Biochemist: This site on a Vibrio PadR family transcriptional regulator mixes tyrosine rings with charged and polar side chains. How does a binder cover the rings without stranding polar groups that would otherwise face water?

The target is: MSKQHPVAINTLDQAILTEIEKSPLTGYSLTKILPINTGWAASHQQIYRQCDKLEQRGFIEYREIPNDGKPDAKEYRLTEDGKEVLRELVEEEQFKLETFRNKSTVMLAAGSVSYFVAAIDVLSNAIQTIRTKLEVIECPIQRMNLELELDHKKADLSFADRAKDLLCAK

The starting minibinder, 71 residues long, is: GLKEEAEVLFDQLMAMLKFFEKHGLPEEENEADAAASALAFVDEDDEEAMKKVLEEARKKISEFRKKYLGQ

Folding the sequences together gives this model.
């Protein structure tokens, strides 16, 4: 059920369109809410740049927030074309397995005990930080995103523990 | 290089945006957003446009610092 199109809408673009559909937003507002609401990481500059590109493609438009005598901020909202492309992407996106890559598997092959000793400490601290954040998150979607991150870090920690044990047994 | 400086100035503008939001200065927040947009939108392959945008960003950040952070 793939749809042909001249230029693909990437995941960052879809995240931007998804959040702007909820309410009009500036580039700065998107830098704050995208990681929280969608979990998708991107640099702040990339977010601003993609807003410009989406506007050039006619999927979003802006109005200037009044600011006496000075350059105005751009507040974005979806155009009708933007609403349609978002709806089509949401309806047609299929789950695909991604190539698995993890530097820890390379470091296991290299036999680096010190890498895994450090990894255990870093991962344990990160897991604790995530658990603390989970105590105060009320939004179910934001909670699920953070729990996914936690599950990944737990798997990484389990691998690091086992890698250290294997390498030390020799 | 010009690209590396643009990244530094952009980060400084993000810090200013955070400051203005925290202190309830919405007009200044909008001005900083416009400056950040100009840096993000410039064609990095156009050296003269890059130099102009960087100069304007430096000036704007200096004006913000003088008025709001450190006389």
């Amino acid at each position: 059920m793939s749809k042909q199109h001249p230029v693909a809408i990437n995941t960052l673009d879809q995240a931007i369109l998804t959040e702007i559909e909820k309410s009009p937003l500036t580039g700065y507002s998107l830098t704050k809410i995208l990681p929280i609401n969608t979990g998708w990481a991107a640099s702040h500059q990339q977010i601003y740049r993609q807003c410009d590109k989406l506007e050039q493609r006619g999927f979003i438009e802006y109005r200037e927030i009044p600011n006496d005598g000075k350059p105005d901020a751009k507040e974005y909202r979806l155009t009708e074309d933007g609403k349609e492309v978002l709806r089509e992407l949401v309806e047609e996106e299929q789950f695909k397995l991604e190539t698995f890559r993890n530097k820890s598997t390379v470091m296991l092959a290299a036999g680096s005990v010190s890498y895994f000793v450090a990894a255990i400490d870093v991962l344990s601290n990160a897991i604790q930080t995530i658990r603390t954040k989970l105590e105060v998150i009320e939004c179910p979607i934001q909670r699920m995103n953070l729990e996914l991150e936690l599950d990944h870090k737990k798997a990484d920690l389990s691998f690091a523990d086992r890698a250290k044990d294997l390498l030390c047994a020799k | 290089g010009l690209k590396e400086e643009a990244e530094v100035l952009f980060d400084q503008l993000m810090a200013m945006l955070k400051f203005f939001e925290k202190h309830g200065l919405p007009e200044e927040e909008n001005e900083a957003d416009a400056a950040a947009s100009a840096l993000a939108f410039v064609d990095e392959d156009d050296e003269e446009a890059m130099k102009k945008v960087l100069e304007e960003a430096r000036k704007k950040i200096s004006e913000f610092r003088k008025k709001y952070l450190g006389q």

Structural biologist: It begins with two helices laid across the target's Tyr28 and Tyr48. Every structure and binding effect here is computed by a predictive model, not measured. Each trial mutates the template, meaning the best binder so far.

Biochemist: Does K18W+D33V leave the target bound more firmly than the template does?

Structural biologist: No, far less firmly, the prediction says, and no reliable pose emerges. Lys18 only grazes the target's Tyr28, but Asp33, in the second helix, hydrogen-bonds to the Tyr28 backbone and to Tyr48. Valine cannot make those bonds, a plausible cause, though the bulky tryptophan may contribute.

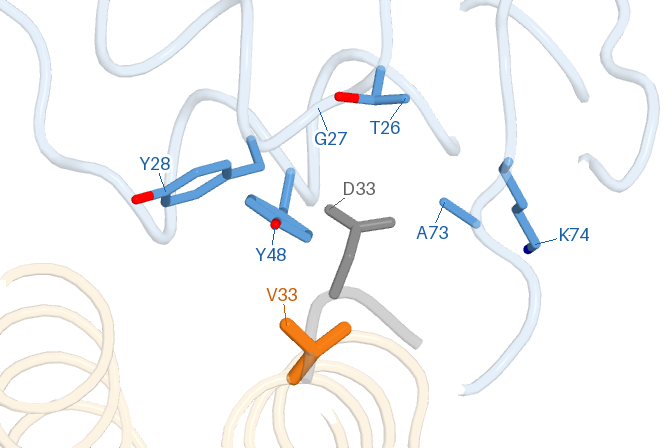
D33V near target Tyr28 and Tyr48, with the old side chain gray, the new one orange and target residues blue. Throughout, dashed lines are the polar contacts of just the one model drawn; the text counts only contacts that most of the models share.

Biochemist: Would D33E+A40F be worth keeping for binding?

Structural biologist: No, predicted binding declines sharply, again without a trustworthy pose. Glutamate retains the charge but may overreach Asp33's partners. Ala40 sits against the target's Tyr48, its backbone bonded to Arg49, where a ring may not fit.

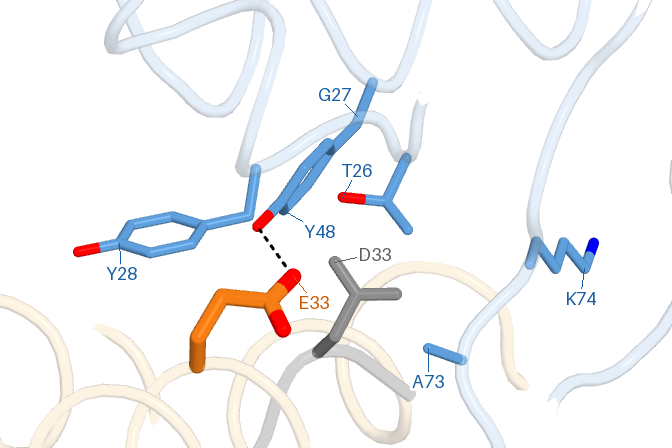
D33E beside target Gly27, Tyr28 and Tyr48.

Biochemist: Is the predicted binding of L39Y+A40F weaker or stronger than the template's?

Structural biologist: Most likely weaker, as modelled, and its placement is uncertain. Leu39 only brushes the target's Gln45. Phe40 is shared with the previous trial, which suggests crowding there without isolating it.

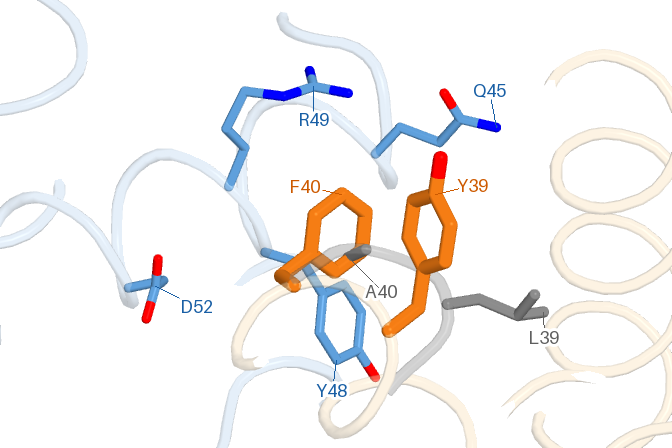
L39Y+A40F with target Gln45, Tyr48 and Arg49.

Biochemist: With L17V+F41K, is the complex more or less stable?

Structural biologist: Less stable, as modelled. Valine at 17, in the first helix, still touches the target's Tyr28. Phe41 lies against the target's Tyr48, Asp52 and Lys74, whereas lysine reaches only Asp52, and binder Glu29, Asp33 and Ser37 each lose some packing. A positive charge near Lys74 may be unwelcome.

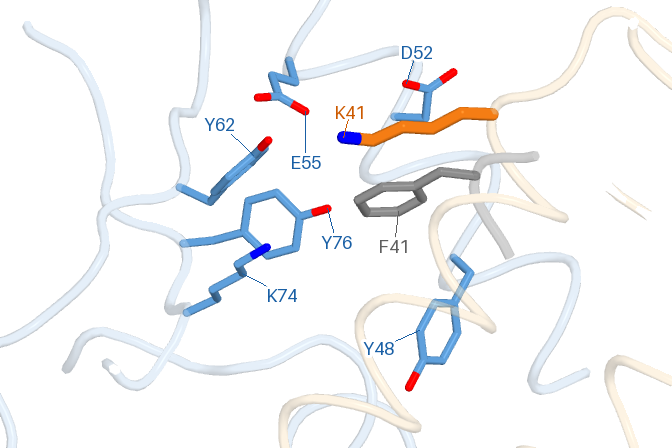
F41K among target Tyr48, Asp52 and Lys74.

Biochemist: True or false: N30H+A35G changes binding very little.

Structural biologist: False; predicted binding improves, and this becomes the template. Asn30 touches the target's Ala73, while the broader histidine ring also covers Ile65, on a strand. Position 35 has no steady contact either way, so I suspect the histidine. The binder's Ala40 does lose its bond to Arg49.

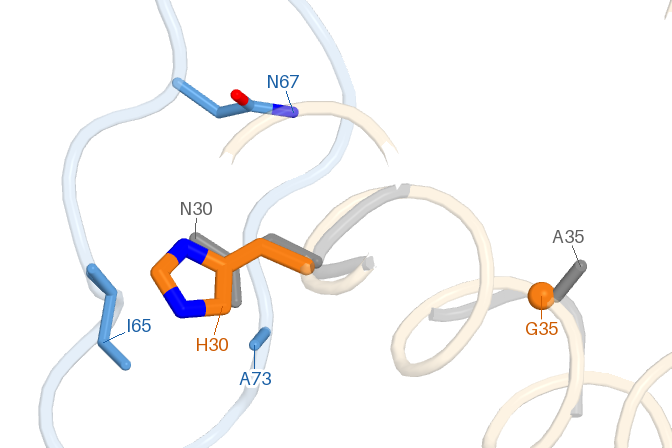
N30H+A35G, with target Ile65, Asn67 and Ala73.

Biochemist: Does M14L+E27T hold the target more firmly?

Structural biologist: No, much less firmly in the model. Met14, in the first helix, spans the target's His44 and Tyr48; branched leucine keeps only Tyr48. Position 27 loses its backbone bond to the target's Asn67, the pose shifts, and binder Glu21 and Glu29 stop resting on Tyr28.

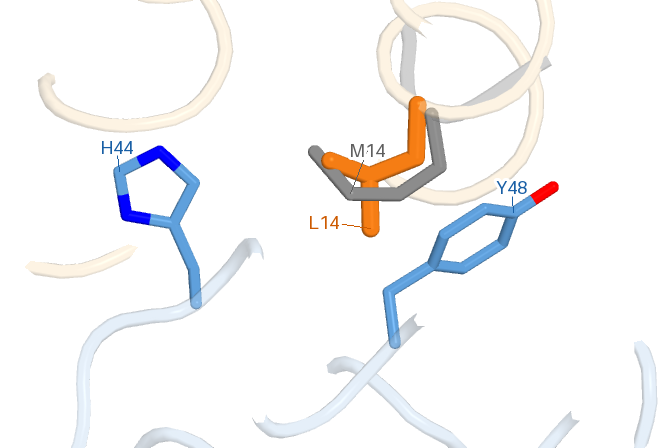
M14L near target His44 and Tyr48, with the old binder laid onto the new pose.

Biochemist: Is M14R+E21D worth adopting?

Structural biologist: No, computed binding falls steeply and the pose becomes unreliable. Glu21 hydrogen-bonds to the target's Tyr28 and forms a salt bridge with Lys32; aspartate may be too short for both. Arginine also brings charge to Met14's place against the rings.

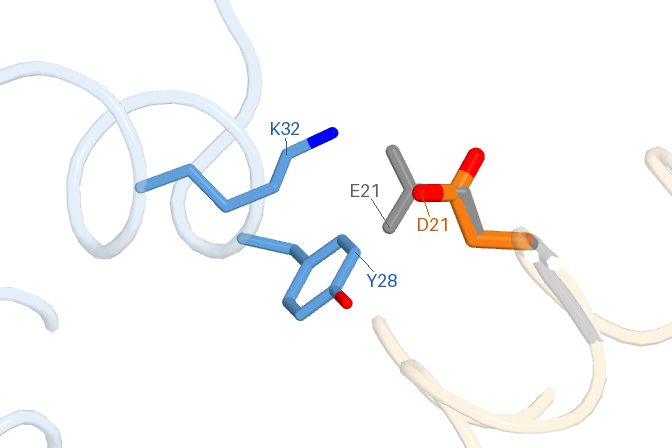
E21D with target Tyr28 and Lys32, the variant laid onto the earlier design's pose.

Biochemist: Would E31A+F41T be expected to weaken binding or strengthen it?

Structural biologist: Strengthen it greatly, by prediction, so both mutations carry forward. Glu31 leans on the target's loop at Lys70, which alanine touches only lightly. Threonine at 41 keeps just the target's Asp52, and binder Ala40 regains its bond to Arg49. The mostly reduced contacts hardly explain the gain; perhaps smaller side chains let the helix settle.

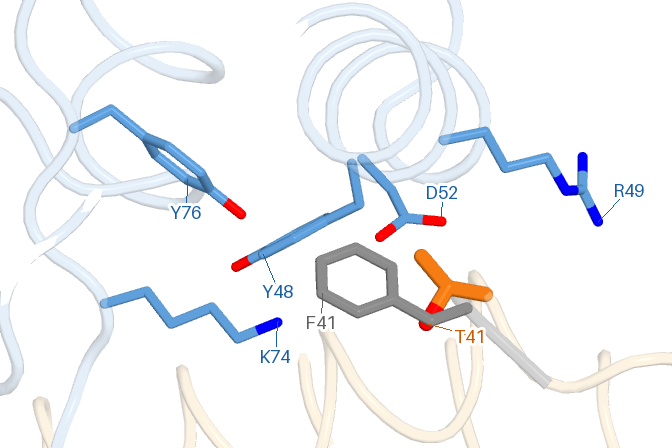
F41T near target Tyr48, Arg49, Asp52 and Lys74.

Biochemist: Does M14K+A31V make the complex more or less stable?

Structural biologist: Far less stable, it is predicted. Lysine at 14 keeps the target's His44 but not Tyr48, and Val31 merely skims Asn67. A new backbone bond from binder His30 to the target's Ala73 does not compensate. Methionine's flexible, uncharged chain may fit better than leucine, arginine or lysine, though none changes alone.

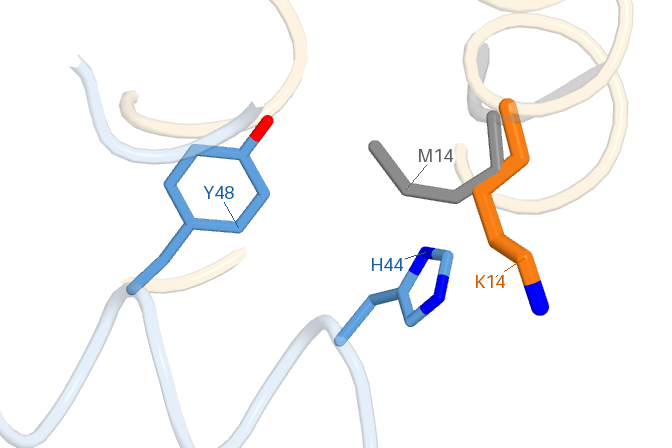
M14K beside target His44 and Tyr48.

Biochemist: True or false: L17Y+E27A changes binding very little.

Structural biologist: False; modelled binding deteriorates greatly. Ala27 retains the backbone bond to the target's Asn67. Tyr17 still meets the target's Tyr28, but binder Glu21 and Glu29 lose their packing there, so the larger ring may displace its neighbors.

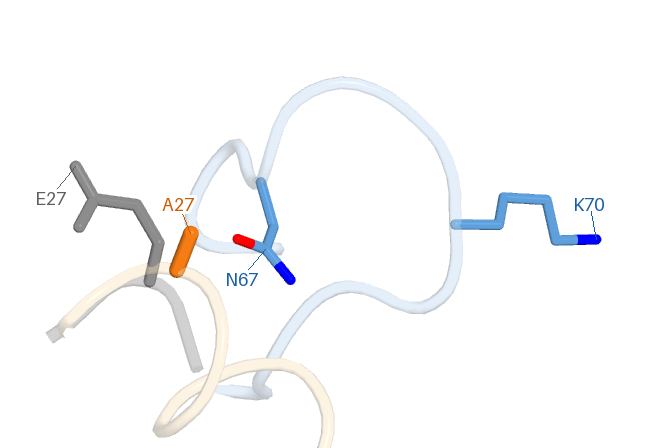
E27A with target Asn67 and Lys70.

Biochemist: Does E29L+K60L grip the target more firmly?

Structural biologist: Yes, more firmly in the prediction, making it the new template. Leucine replaces a carboxylate against the target's Tyr28, and a nonpolar side chain should be cheaper to bury there. Lys60, in the third helix, grazes the target's Pro71, while Leu60 makes no steady contact; its share is unknown.

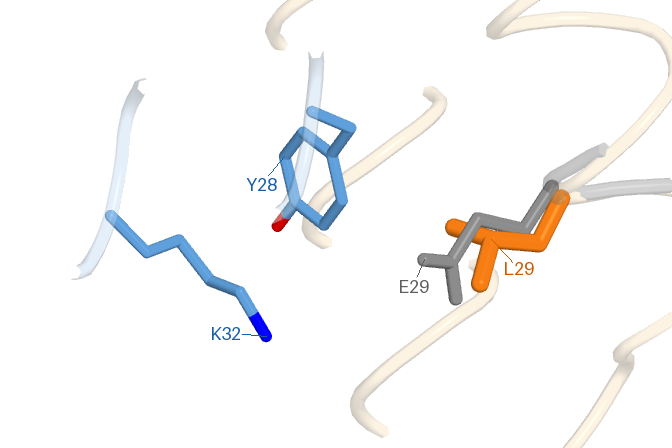
E29L beside target Tyr28 and Lys32.

Biochemist: Would E7Q+E27Q be worth keeping?

Structural biologist: Not especially; predicted binding barely changes, so the template stays. Gln7 turns a glancing contact with the target's Gln45 into a hydrogen bond, and Gln27 adds contact with Lys70 while keeping the Asn67 bond. Such polar contacts may only replace those with water.

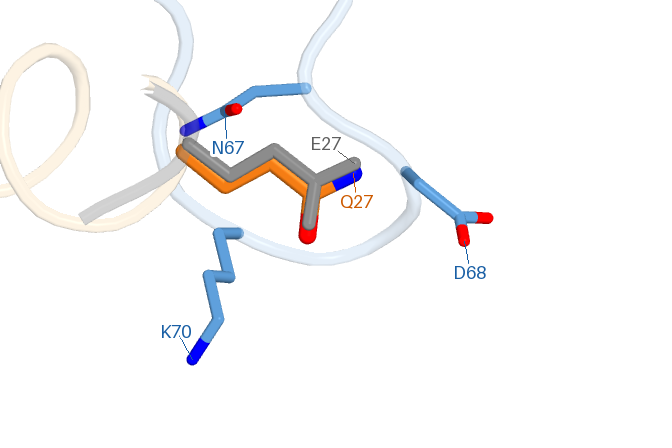
E27Q near target Asn67, Asp68 and Lys70.

Biochemist: With L29F+A40V, is computed binding weaker or stronger?

Structural biologist: Most likely weaker, the prediction says. Phe29 still lies on the target's Tyr28, but binder Glu21 loses its hydrogen bond there, and Met14 moves from Tyr28 and Thr31 to Tyr48. Val40 keeps the target's Gln45 and Tyr48 but loses the Arg49 bond. Either enlargement could disturb the fit.

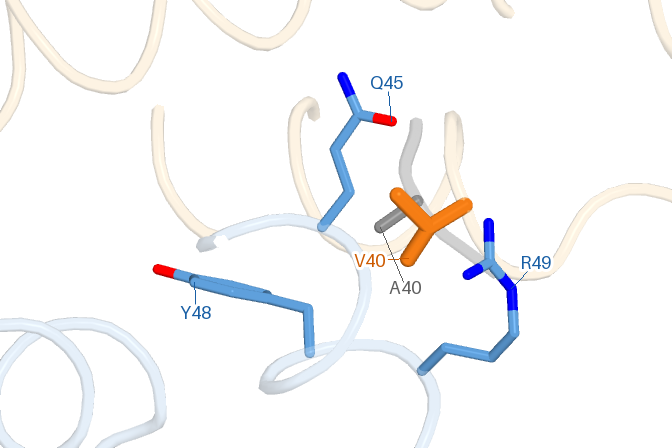
A40V among target Gln45, Tyr48 and Arg49.

Biochemist: With K18Q+E27V, is the complex more or less stable?

Structural biologist: About equally stable, as computed, and neither is kept. Position 18 still only brushes the target's Tyr28. Val27 adds packing against the target's Asn67 and Lys70 and preserves the backbone bond, which needs no particular side chain.

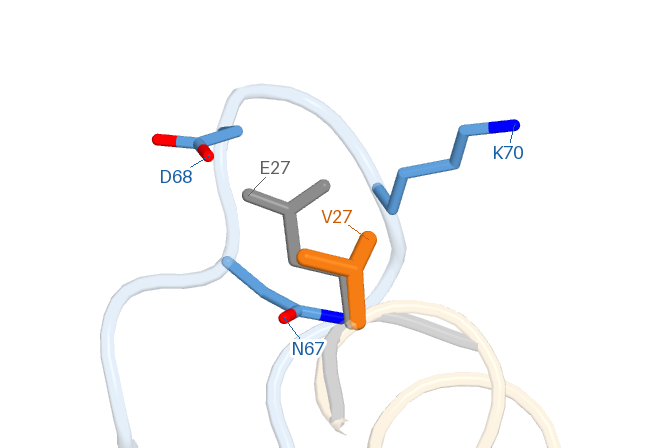
E27V against target Asn67, Asp68 and Lys70.

Biochemist: True or false: L17I+E21N changes binding very little.

Structural biologist: False; expected binding deteriorates. Both new residues touch the target's Tyr28, but short, neutral Asn21 gives up the hydrogen bond to it and the Lys32 salt bridge. That is the likelier cause, although isoleucine's different branching could matter.

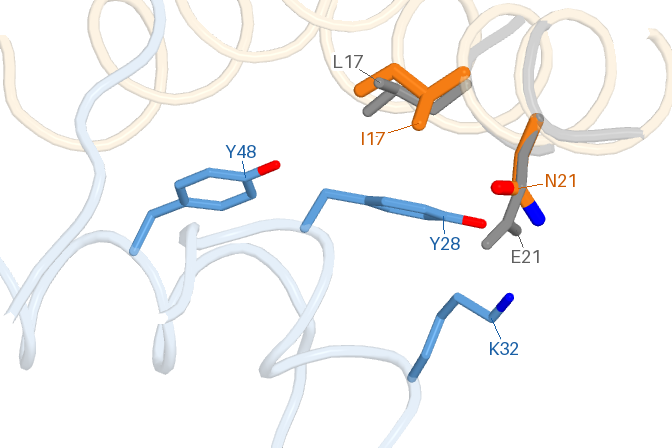
L17I+E21N with target Tyr28, Lys32 and Tyr48.

Biochemist: Does E27K+T41V leave the target more firmly bound?

Structural biologist: No, about as firmly, in the model, so the template stands. Lys27 keeps the bond to the target's Asn67 and adds a salt bridge with Asp68, for no apparent gain. Valine, similar in shape to threonine, keeps the target's Asp52, suggesting that the hydroxyl at 41 is dispensable.

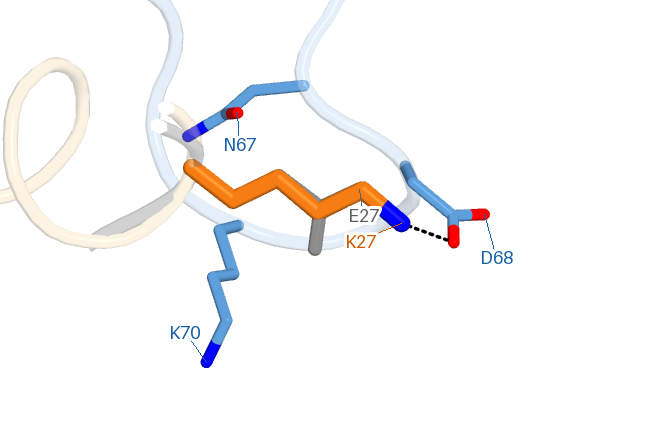
E27K near target Asn67, Asp68 and Lys70.

Biochemist: Is L17W+E21F worth adopting?

Structural biologist: No, predicted binding drops heavily, with no dependable pose. Phenylalanine cannot reproduce Glu21's bonds to the target's Tyr28 and Lys32, and two large rings may overcrowd the space where Leu17 meets Tyr28.

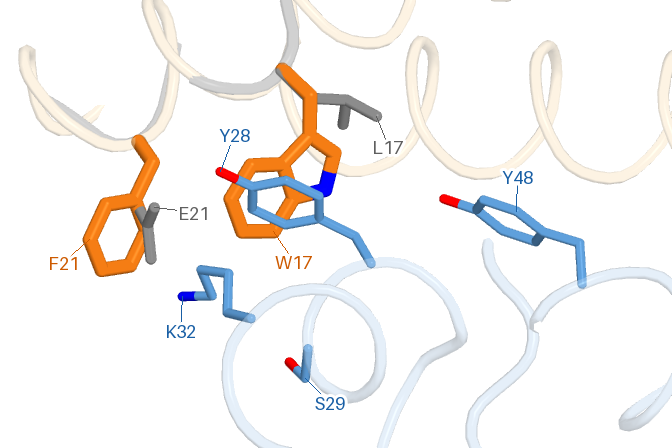
L17W+E21F around target Tyr28 and Lys32, the variant laid onto the earlier design's pose.

Biochemist: Which design comes out best overall?

Structural biologist: The one carrying E29L+N30H+E31A+A35G+F41T+K60L. It is predicted to bind far better than the start, with a confidently modelled interface.

Its sequence is: GLKEEAEVLFDQLMAMLKFFEKHGLPEELHAADAGASALATVDEDDEEAMKKVLEEARKLISEFRKKYLGQ

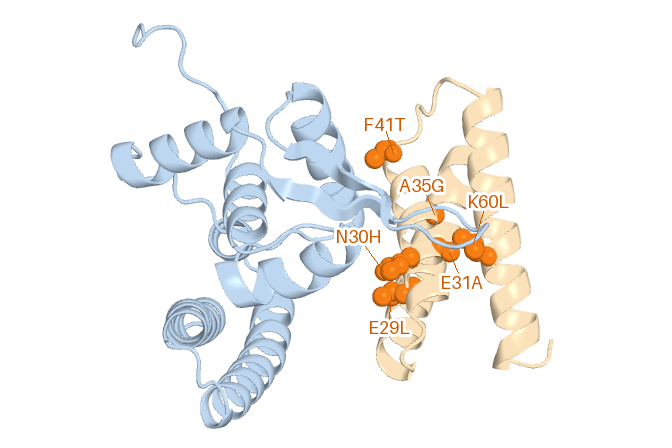
The final complex, target pale blue and binder pale orange, with side chains that differ from the start as orange spheres.

Biochemist: So what does this target want from a binder?

Structural biologist: The predictions favor moderate-sized nonpolar side chains around its Tyr28, supplied by binder Met14, Leu17 and Leu29, with Phe10, Ala36, Ser37 and Ala40 covering its Tyr48. They favor two acidic anchors of the right length: Glu21 for the target's Tyr28 and Lys32, and Asp33 for the Tyr28 backbone and Tyr48. Binder His30 suits the target's Ile65 and Ala73, and small residues suit binder positions 31, 40 and 41. Position 27 bonds through its backbone and accepts varied side chains.

Since mutations come in pairs, these assignments are inferences. Still, the predictions argue against large rings at binder positions 17 and 40, positive charge at 14, and any shortening, lengthening or neutralizing of the acidic anchors.